Client: The site I'm looking at on Spore-associated protein A, from Streptosporangiales, has a phenylalanine on a loop, beside strands bearing tyrosines and serines. My binder is a 94-residue minibinder.

The target sequence: MSLRTKIQAGLTCAVITAATVMTAANPAAATGGTCGSGYNFLKSYPLKSVFSSSIPGELSIYYNSSTGKNCAITRAKAAWDGKAQNIYVSLSDGGSPAALDPPAGSSKNYRYYAGPVYKYLKGKCVYAIGYLEYGGISYSAHAYEVHCG

The starting design: DDDDELESLQKMLKKLKKEYGKLAKKAVKKYAPDVSDEKAKALVNYFNVEFNRDVDYFLEARPKSMSLKEIEKEIRKIGKKQLKKFIKNLKKLQ

Computed backbone of the complex, before any changes:
């Protein structure tokens, strides 16, 4: 109870939000925002809009040579964490169906990242979309016919 | 058979994506004629991403019994809506 007032009442935010944020906010630590073991990073694509110069996020693509699967994640950058809305990722071989997050029919409003999503793409090219909204503007990346092999 | 239906769906999707891409190009020339060729390409790509995202969501959510004719009709509704939104955004660049 008195520990909770440290957040509101004083300099004794006991975990010291700044200290915890500095330790916990290291960019490598997005829980649930990883592809898991065996996935090696290939490339990130900046989320851009022609209606703004901001770059609030990125689409990241990974590959697991043991399974032949690609993985994709769309992430807001740290300055946009919790401010970005409707974060989305898709991954396909250029056809249908795509692996999607959020899935069709979902009402979820992702504010930090979308994915991971997976698709077996060994010997095929990758098609992926990363997307988010901020300030009423849509920002996206479209990896088209990449990482073939 | 199921393979023939899938092939027909994929062919229809290619056709519609190409058609709406051309309409987006025409919209850029009409409503933002002074943008560079590089920016015009980026604007059309922006439209293509928005359109493809909505089509993907529709295809995943649709009733399995929906006919190819009904699927085309719904995708054209999506394309019209996205093109209207895109034109509104193009006018803001002026």
């Amino acid at each position: 109870m008195s520990l909770r007032t440290k957040i509101q009442a004083g300099l004794t935010c006991a975990v010291i939000t700044a200290a915890t944020v500095m330790t916990a906010a290291n960019p490598a630590a997005a829980t649930g925002g990883t592809c898991g073991s065996g996935y090696n990073f290939l490339k990130s694509y900046p989320l851009k809009s022609v209606f703004s110069s901001s770059i609030p996020g990125e689409l990241s693509i990974y590959y697991n040579s043991s399974t032949g699967k690609n993985c994709a994640i769309t992430r807001a950058k740290a300055a946009w964490d919790g401010k970005a809305q409707n974060i989305y990722v898709s991954l396909s071989d250029g056809g249908s169906p795509a692996a999607l997050d959020p899935p069709a029919g979902s009402s979820k409003n992702y504010r930090y990242y979308a994915g991971p999503v997976y698709k077996y793409l060994k010997g095929k090219c990758v098609y992926a979309i990363g997307y988010l909204e901020y300030g009423g503007i849509s920002y996206s990346a479209h990896a088209y016919e990449v990482h073939c092999g | 058979d199921d393979d023939d239906e899938l092939e027909s769906l994929q062919k229809m999707l290619k056709k519609l994506k190409k058609e709406y891409g051309k309409l987006a190009k025409k919209a850029v020339k009409k409503y933002a004629p002074d943008v560079s060729d590089e920016k015009a390409k980026a604007l059309v790509n922006y439209f293509n991403v928005e359109f493809n995202r909505d089509v993907d969501y529709f295809l995943e959510a649709r009733p399995k019994s929906m006919s190819l004719k009904e699927i085309e009709k719904e995708i054209r509704k999506i394309g019209k809506k996205q093109l209207k939104k895109f034109i509104k955004n193009l006018k803001k660049l002026q």

Consultant: That phenylalanine is the target's F51. The binder's second helix lies across the site, while its third meets F51. Every structure and outcome here is computed, so treat the effects as plausible but untested.

Client: Take a candidate with L to F at position 43 and Y to I at position 57.

Consultant: It comes out behind in the prediction. In the starting design, our parent, these second-helix residues meet the target's loops: L43 rests on V50, and Y57 on P103 and A104, plus strand residue Y88. The candidate has no reliable placement, and the pairing obscures which replacement is responsible.

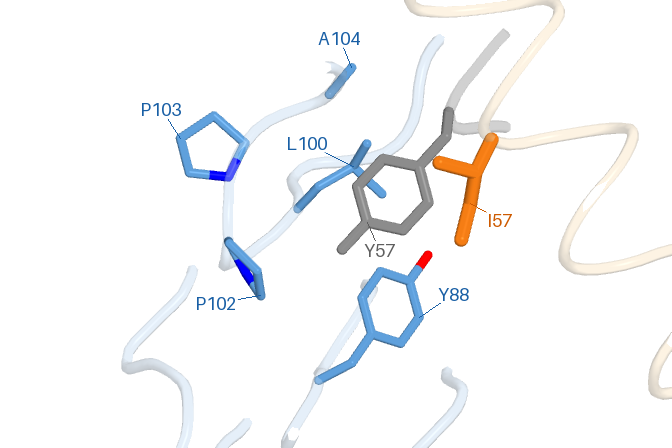
Y to I at binder position 57 near target Y88, P103 and A104, with the old side chain gray, the new one orange and target residues blue. Each close-up shows one of several predicted models, with close polar atoms joined by dashes; the description keeps to bonds found in a majority of the models.

Client: And Y to I at position 57 alone?

Consultant: That is also expected to reduce affinity, again with an uncertain pose. Isoleucine is shorter than tyrosine, and this parent may need the ring's reach across target Y88, P103 and A104.

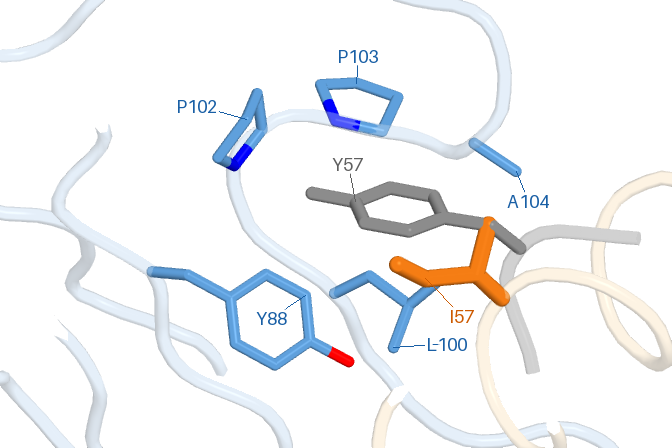
Y to I at position 57, with target Y88, L100, P103 and A104.

Client: What about D to Y at position 56?

Consultant: The prediction is about level. D56 only grazes the target, whereas tyrosine lies against target A98 and hydrogen-bonds to its backbone. The binder shifts, gaining contact with target V50 but loosening around L100, P103 and A104, so the changes may cancel. The parent stays.

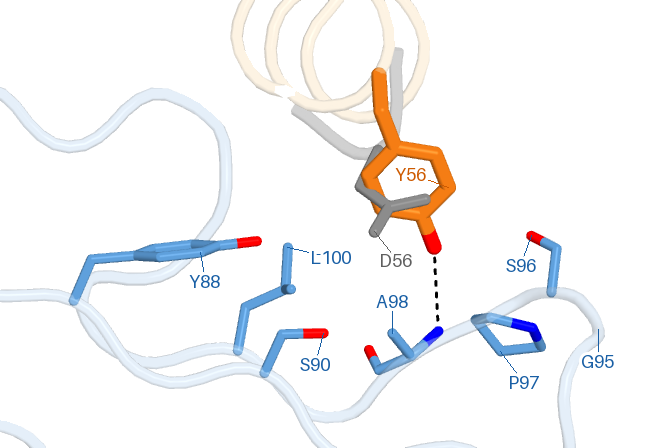
D to Y at position 56, with target Y88, S90, A98 and L100.

Client: V to R at position 49?

Consultant: The calculation disfavors it. The parent's valine sits against the target's strand residues S140 and H142. Arginine is long and charged and may fit poorly there, but no dependable pose shows how.

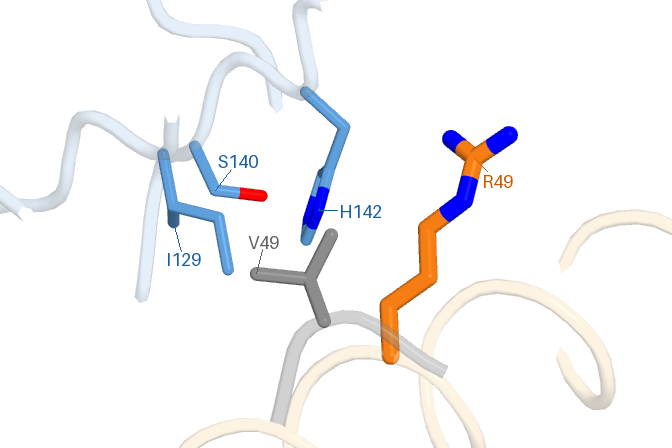
V to R at position 49, with target I129, S140 and H142.

Client: How does R to Q at position 53 fare?

Consultant: Predicted affinity hardly changes, so the parent stands. R53 lies against target Y88 and Y131. Glutamine keeps Y88, touches I129 and hydrogen-bonds to Y88 and H142. The binder also moves toward target V50 and loses contact with P103 and A104, which may offset the new bonds.

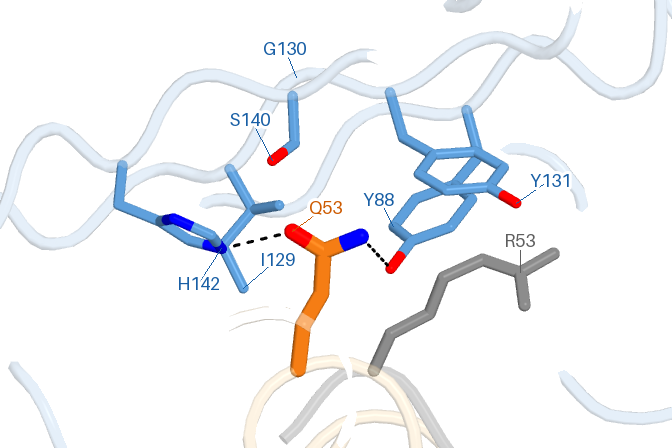
R to Q at position 53, with target Y88, I129, Y131 and H142.

Client: Suppose we combine Q to H at position 10 with V to K at position 49.

Consultant: The pair comes out roughly even and isn't kept. Q10, in the first helix, only brushes target S96, and neither new residue holds a steady contact. Valine's packing on target S140 and H142 goes, while the binder settles against S49 and V50. That may compensate, so a long, charged residue at 49 isn't always costly.

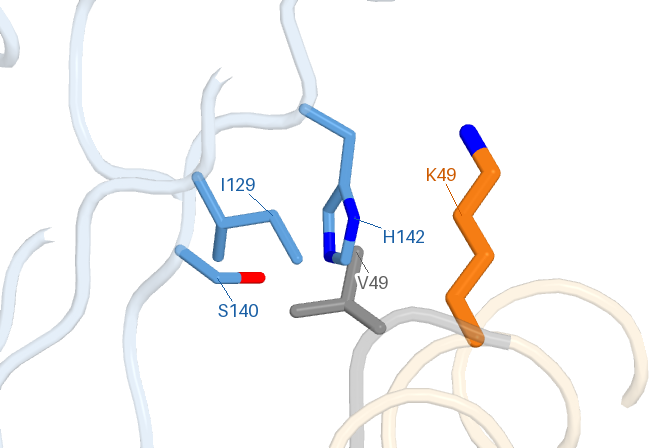
V to K at position 49, with target I129, S140 and H142.

Client: N to F at position 52, with N to W at position 89?

Consultant: This candidate falls behind in the prediction. N52 skims target I129 and H142, and N89, in the third helix, rests on F51. Either large ring could crowd the interface, but with no trustworthy pose I can't single one out.

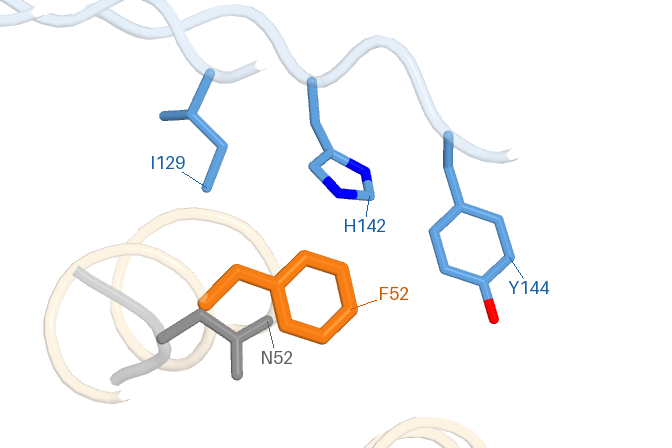
N to F at position 52, with target I129, H142 and Y144.

Client: What does V to A at position 49 do?

Consultant: It is expected to reduce affinity, and the placement becomes uncertain. Alanine offers less surface to target S140 and H142. Yet the lysine candidate gives up that packing without penalty, so lost contact is an incomplete explanation.

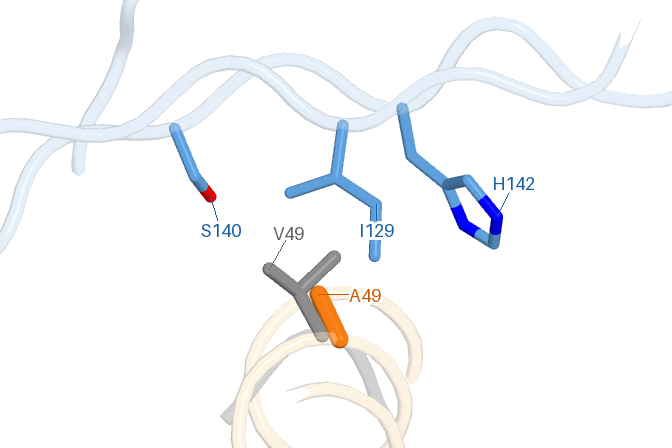
V to A at position 49, overlaid on the parent's pose, with target I129, S140 and H142.

Client: E to D at position 50, with Q to R at position 82?

Consultant: The calculation strongly favors this candidate, which becomes the parent. E50 only grazes target Y131 and S138, but the shorter aspartate hydrogen-bonds to S138. Q82, in the third helix, has no steady contact, while arginine reaches the target's Y131 with a hydrogen bond. As the pose shifts, binder K39 bonds to the backbone of target V50, and binder Y46 to that of S138. Well-placed polar groups plausibly suit these hydroxyl-bearing strands, though I can't divide the credit between the replacements.

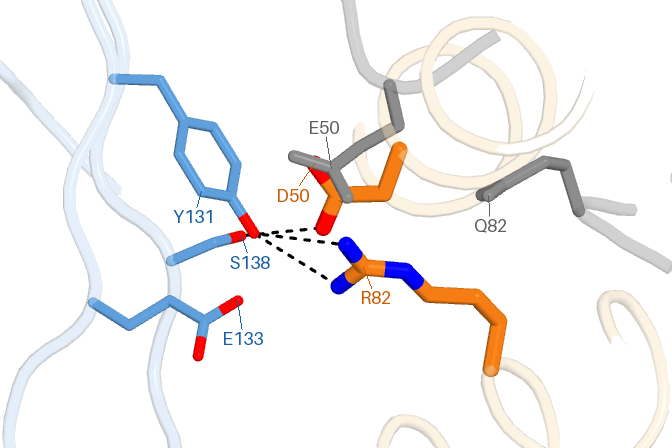
E to D at position 50 and Q to R at position 82, with target Y131, E133 and S138.

Client: From that parent, L to F at position 90?

Consultant: A large drop in affinity is predicted, with no settled pose. L90 packs against target F51 from the third helix. A broad, rigid ring may not fit the space that leucine fills.

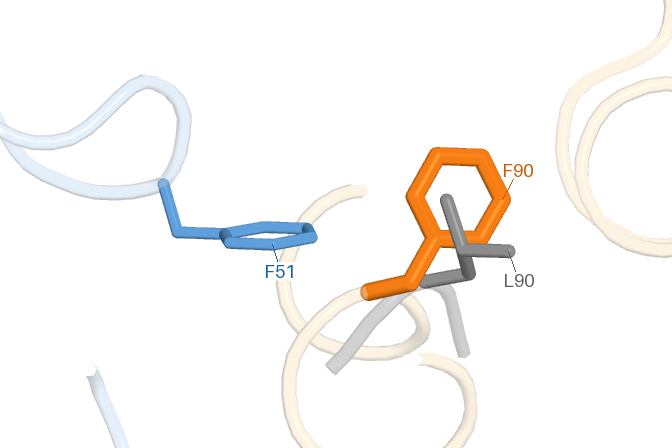
L to F at position 90, overlaid on the parent's pose, with target F51.

Client: K to I at position 39?

Consultant: It comes out far behind in the prediction, without a reliable placement. K39 hydrogen-bonds to the backbone of target V50, and isoleucine's side chain cannot. That bond probably helps secure this end of the second helix.

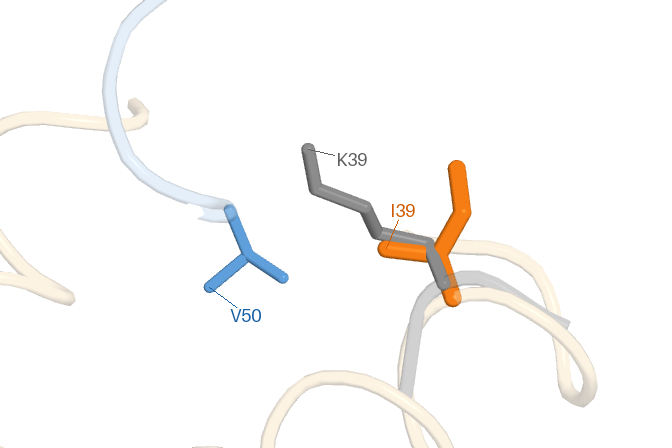
K to I at position 39, overlaid on the parent's pose, with target V50.

Client: Y to V at position 46?

Consultant: The calculation strongly disfavors it, and the pose is unresolved. Y46 lies against target S49, V50, F51 and S138, hydrogen-bonding to the side chain and backbone of S138. Valine has neither a ring nor a polar group, so it presumably cannot bridge loop and strand.

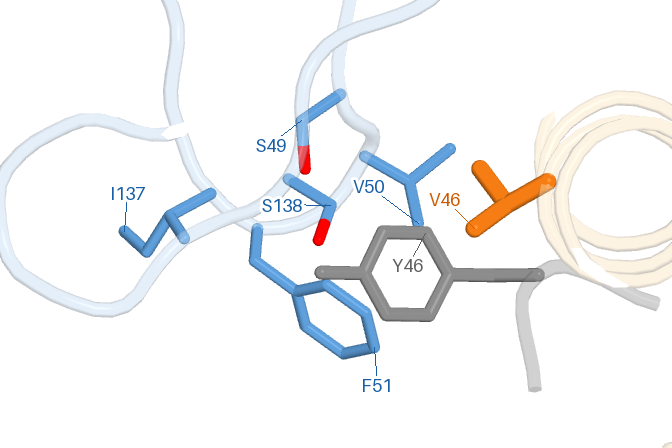
Y to V at position 46, with target S49, V50, F51 and S138.

Client: How about L to H at position 90?

Consultant: That is expected to reduce affinity sharply, leaving no convincing pose. Histidine puts a polar ring where leucine meets target F51. Taken with the phenylalanine result, this suggests a preference for leucine's aliphatic shape.

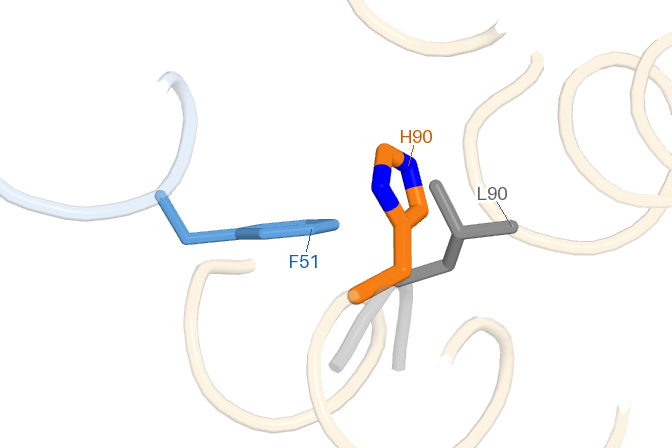
L to H at position 90, overlaid on the parent's pose, with target F51.

Client: R to H at position 82?

Consultant: The prediction puts it far behind, with its placement in doubt. Histidine is shorter and mostly uncharged, and likely cannot reach target Y131 as arginine does. R82 appears to matter in this parent, though that doesn't settle what D50 contributes.

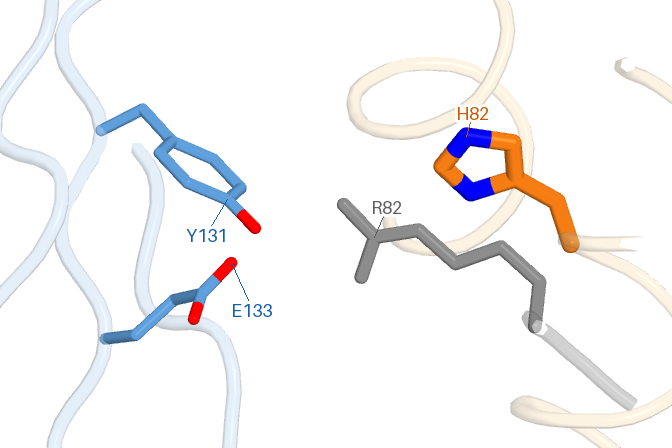
R to H at position 82, with target Y131 and E133.

Client: Y to H at position 46?

Consultant: This is expected to enhance affinity, and it becomes the parent. Histidine keeps tyrosine's packing on target S49, V50 and F51 and its hydrogen bond to the S138 side chain, while dropping the backbone bond. A smaller polar ring may sit more comfortably, but the contacts alone don't explain the gain.

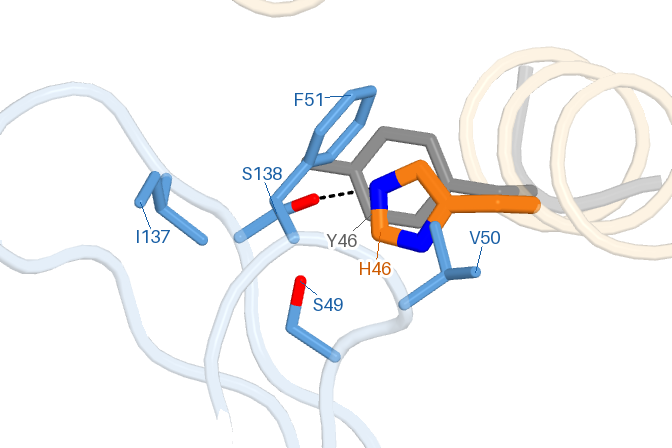
Y to H at position 46, with target S49, V50, F51 and S138.

Client: E to N at position 60?

Consultant: It is disfavored by the calculation. In this parent, E60 hydrogen-bonds to target S96 and leans on L100. Asparagine merely brushes L100 and A104, so it seems too short to hold that loop.

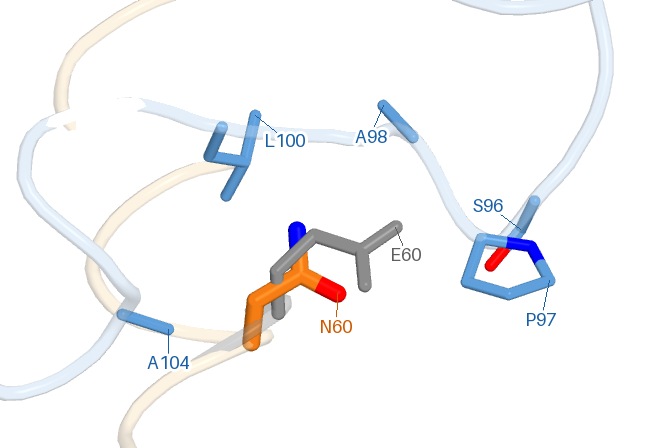
E to N at position 60, with target S96, L100 and A104.

Client: H to N at position 46, together with L to F at position 90?

Consultant: The pair comes out far behind in the prediction. Asparagine loses histidine's packing and bond to target S138, only grazing K48, V50 and S140, while F90 has no steady contact in place of leucine's with F51. The binder shifts, bringing its first helix onto target G95 and breaking the hydrogen bonds from binder K39 and D50. F90 alone is heavily disfavored in the previous parent, so asparagine's share is unclear.

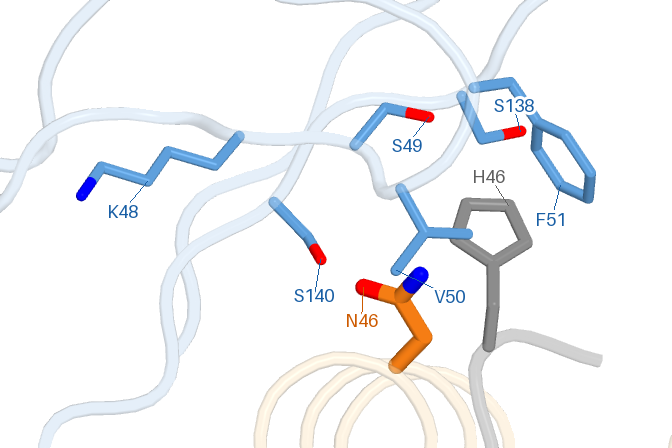
H to N at position 46, with target K48, V50, F51 and S138.

Client: And Y to I at position 57 on the current parent?

Consultant: Here the calculation favors it, and it is carried forward. Tyrosine touches target Y88, L100, P103 and A104 and hydrogen-bonds to the backbone of P102 and P103. Isoleucine keeps only Y88, while binder E60 gains contact with A104. Those contacts don't account for the improvement. The same replacement is disfavored in the starting design, so perhaps H46, D50 and R82 now hold the binder well enough to make the ring dispensable.

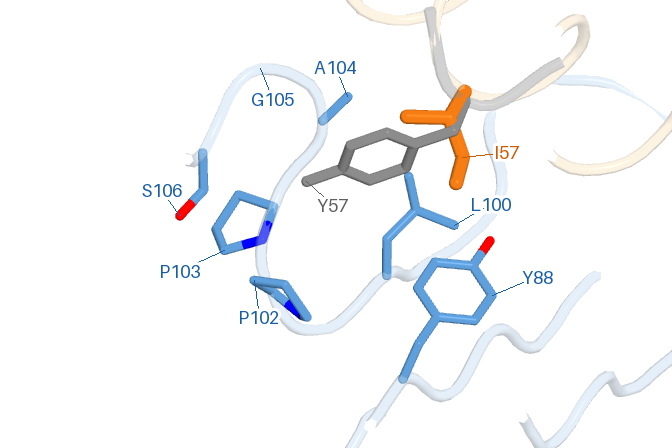
Y to I at position 57, with target Y88, L100, P102, P103 and A104.

Client: Which design is best overall?

Consultant: That last candidate, carrying H46, D50, I57 and R82. It comes out far ahead of the start in the prediction, with a confidently modelled interface.

Its sequence: DDDDELESLQKMLKKLKKEYGKLAKKAVKKYAPDVSDEKAKALVNHFNVDFNRDVDIFLEARPKSMSLKEIEKEIRKIGKKRLKKFIKNLKKLQ

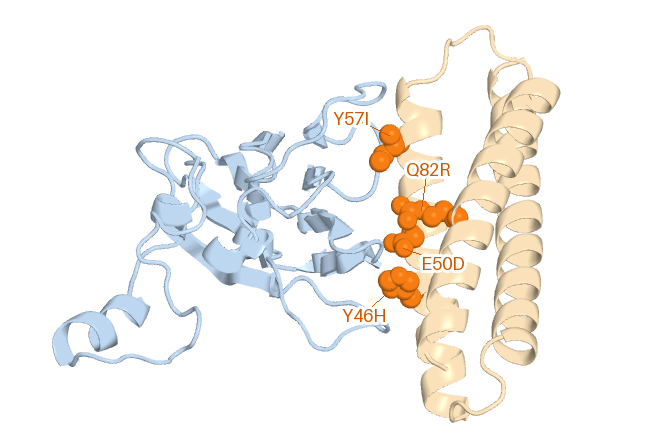
The final complex, with the target pale blue, the binder pale orange and side chains that differ from the start as orange spheres.

Client: So what does this target want from a binder?

Consultant: The predictions favor a largely hydrophobic cradle for target F51, formed by binder L43, H46, F86, N89, L90 and L93. Position 46 does best with a ring that can hydrogen-bond to target S138, histidine ahead of tyrosine. Around that core they favor polar side chains of suitable reach: K39 to the target's V50 backbone, D50 to S138, R82 to Y131 and E60 toward the loop carrying S96 and A104. Binder K85 also forms a salt bridge with target E133, though no replacement tests it.

Along the strands, binder V49 meets target H142, and R53 and I57 meet Y88. Glutamine is tolerated at 53, and isoleucine at 57 is favored only with the other retained replacements present.

The calculation argues against phenylalanine or histidine at 90, valine at 46, alanine or arginine at 49, and shortening K39, E60 or R82. Extra hydrogen bonds alone don't guarantee a better prediction, and a replacement's effect can reverse when the parent changes.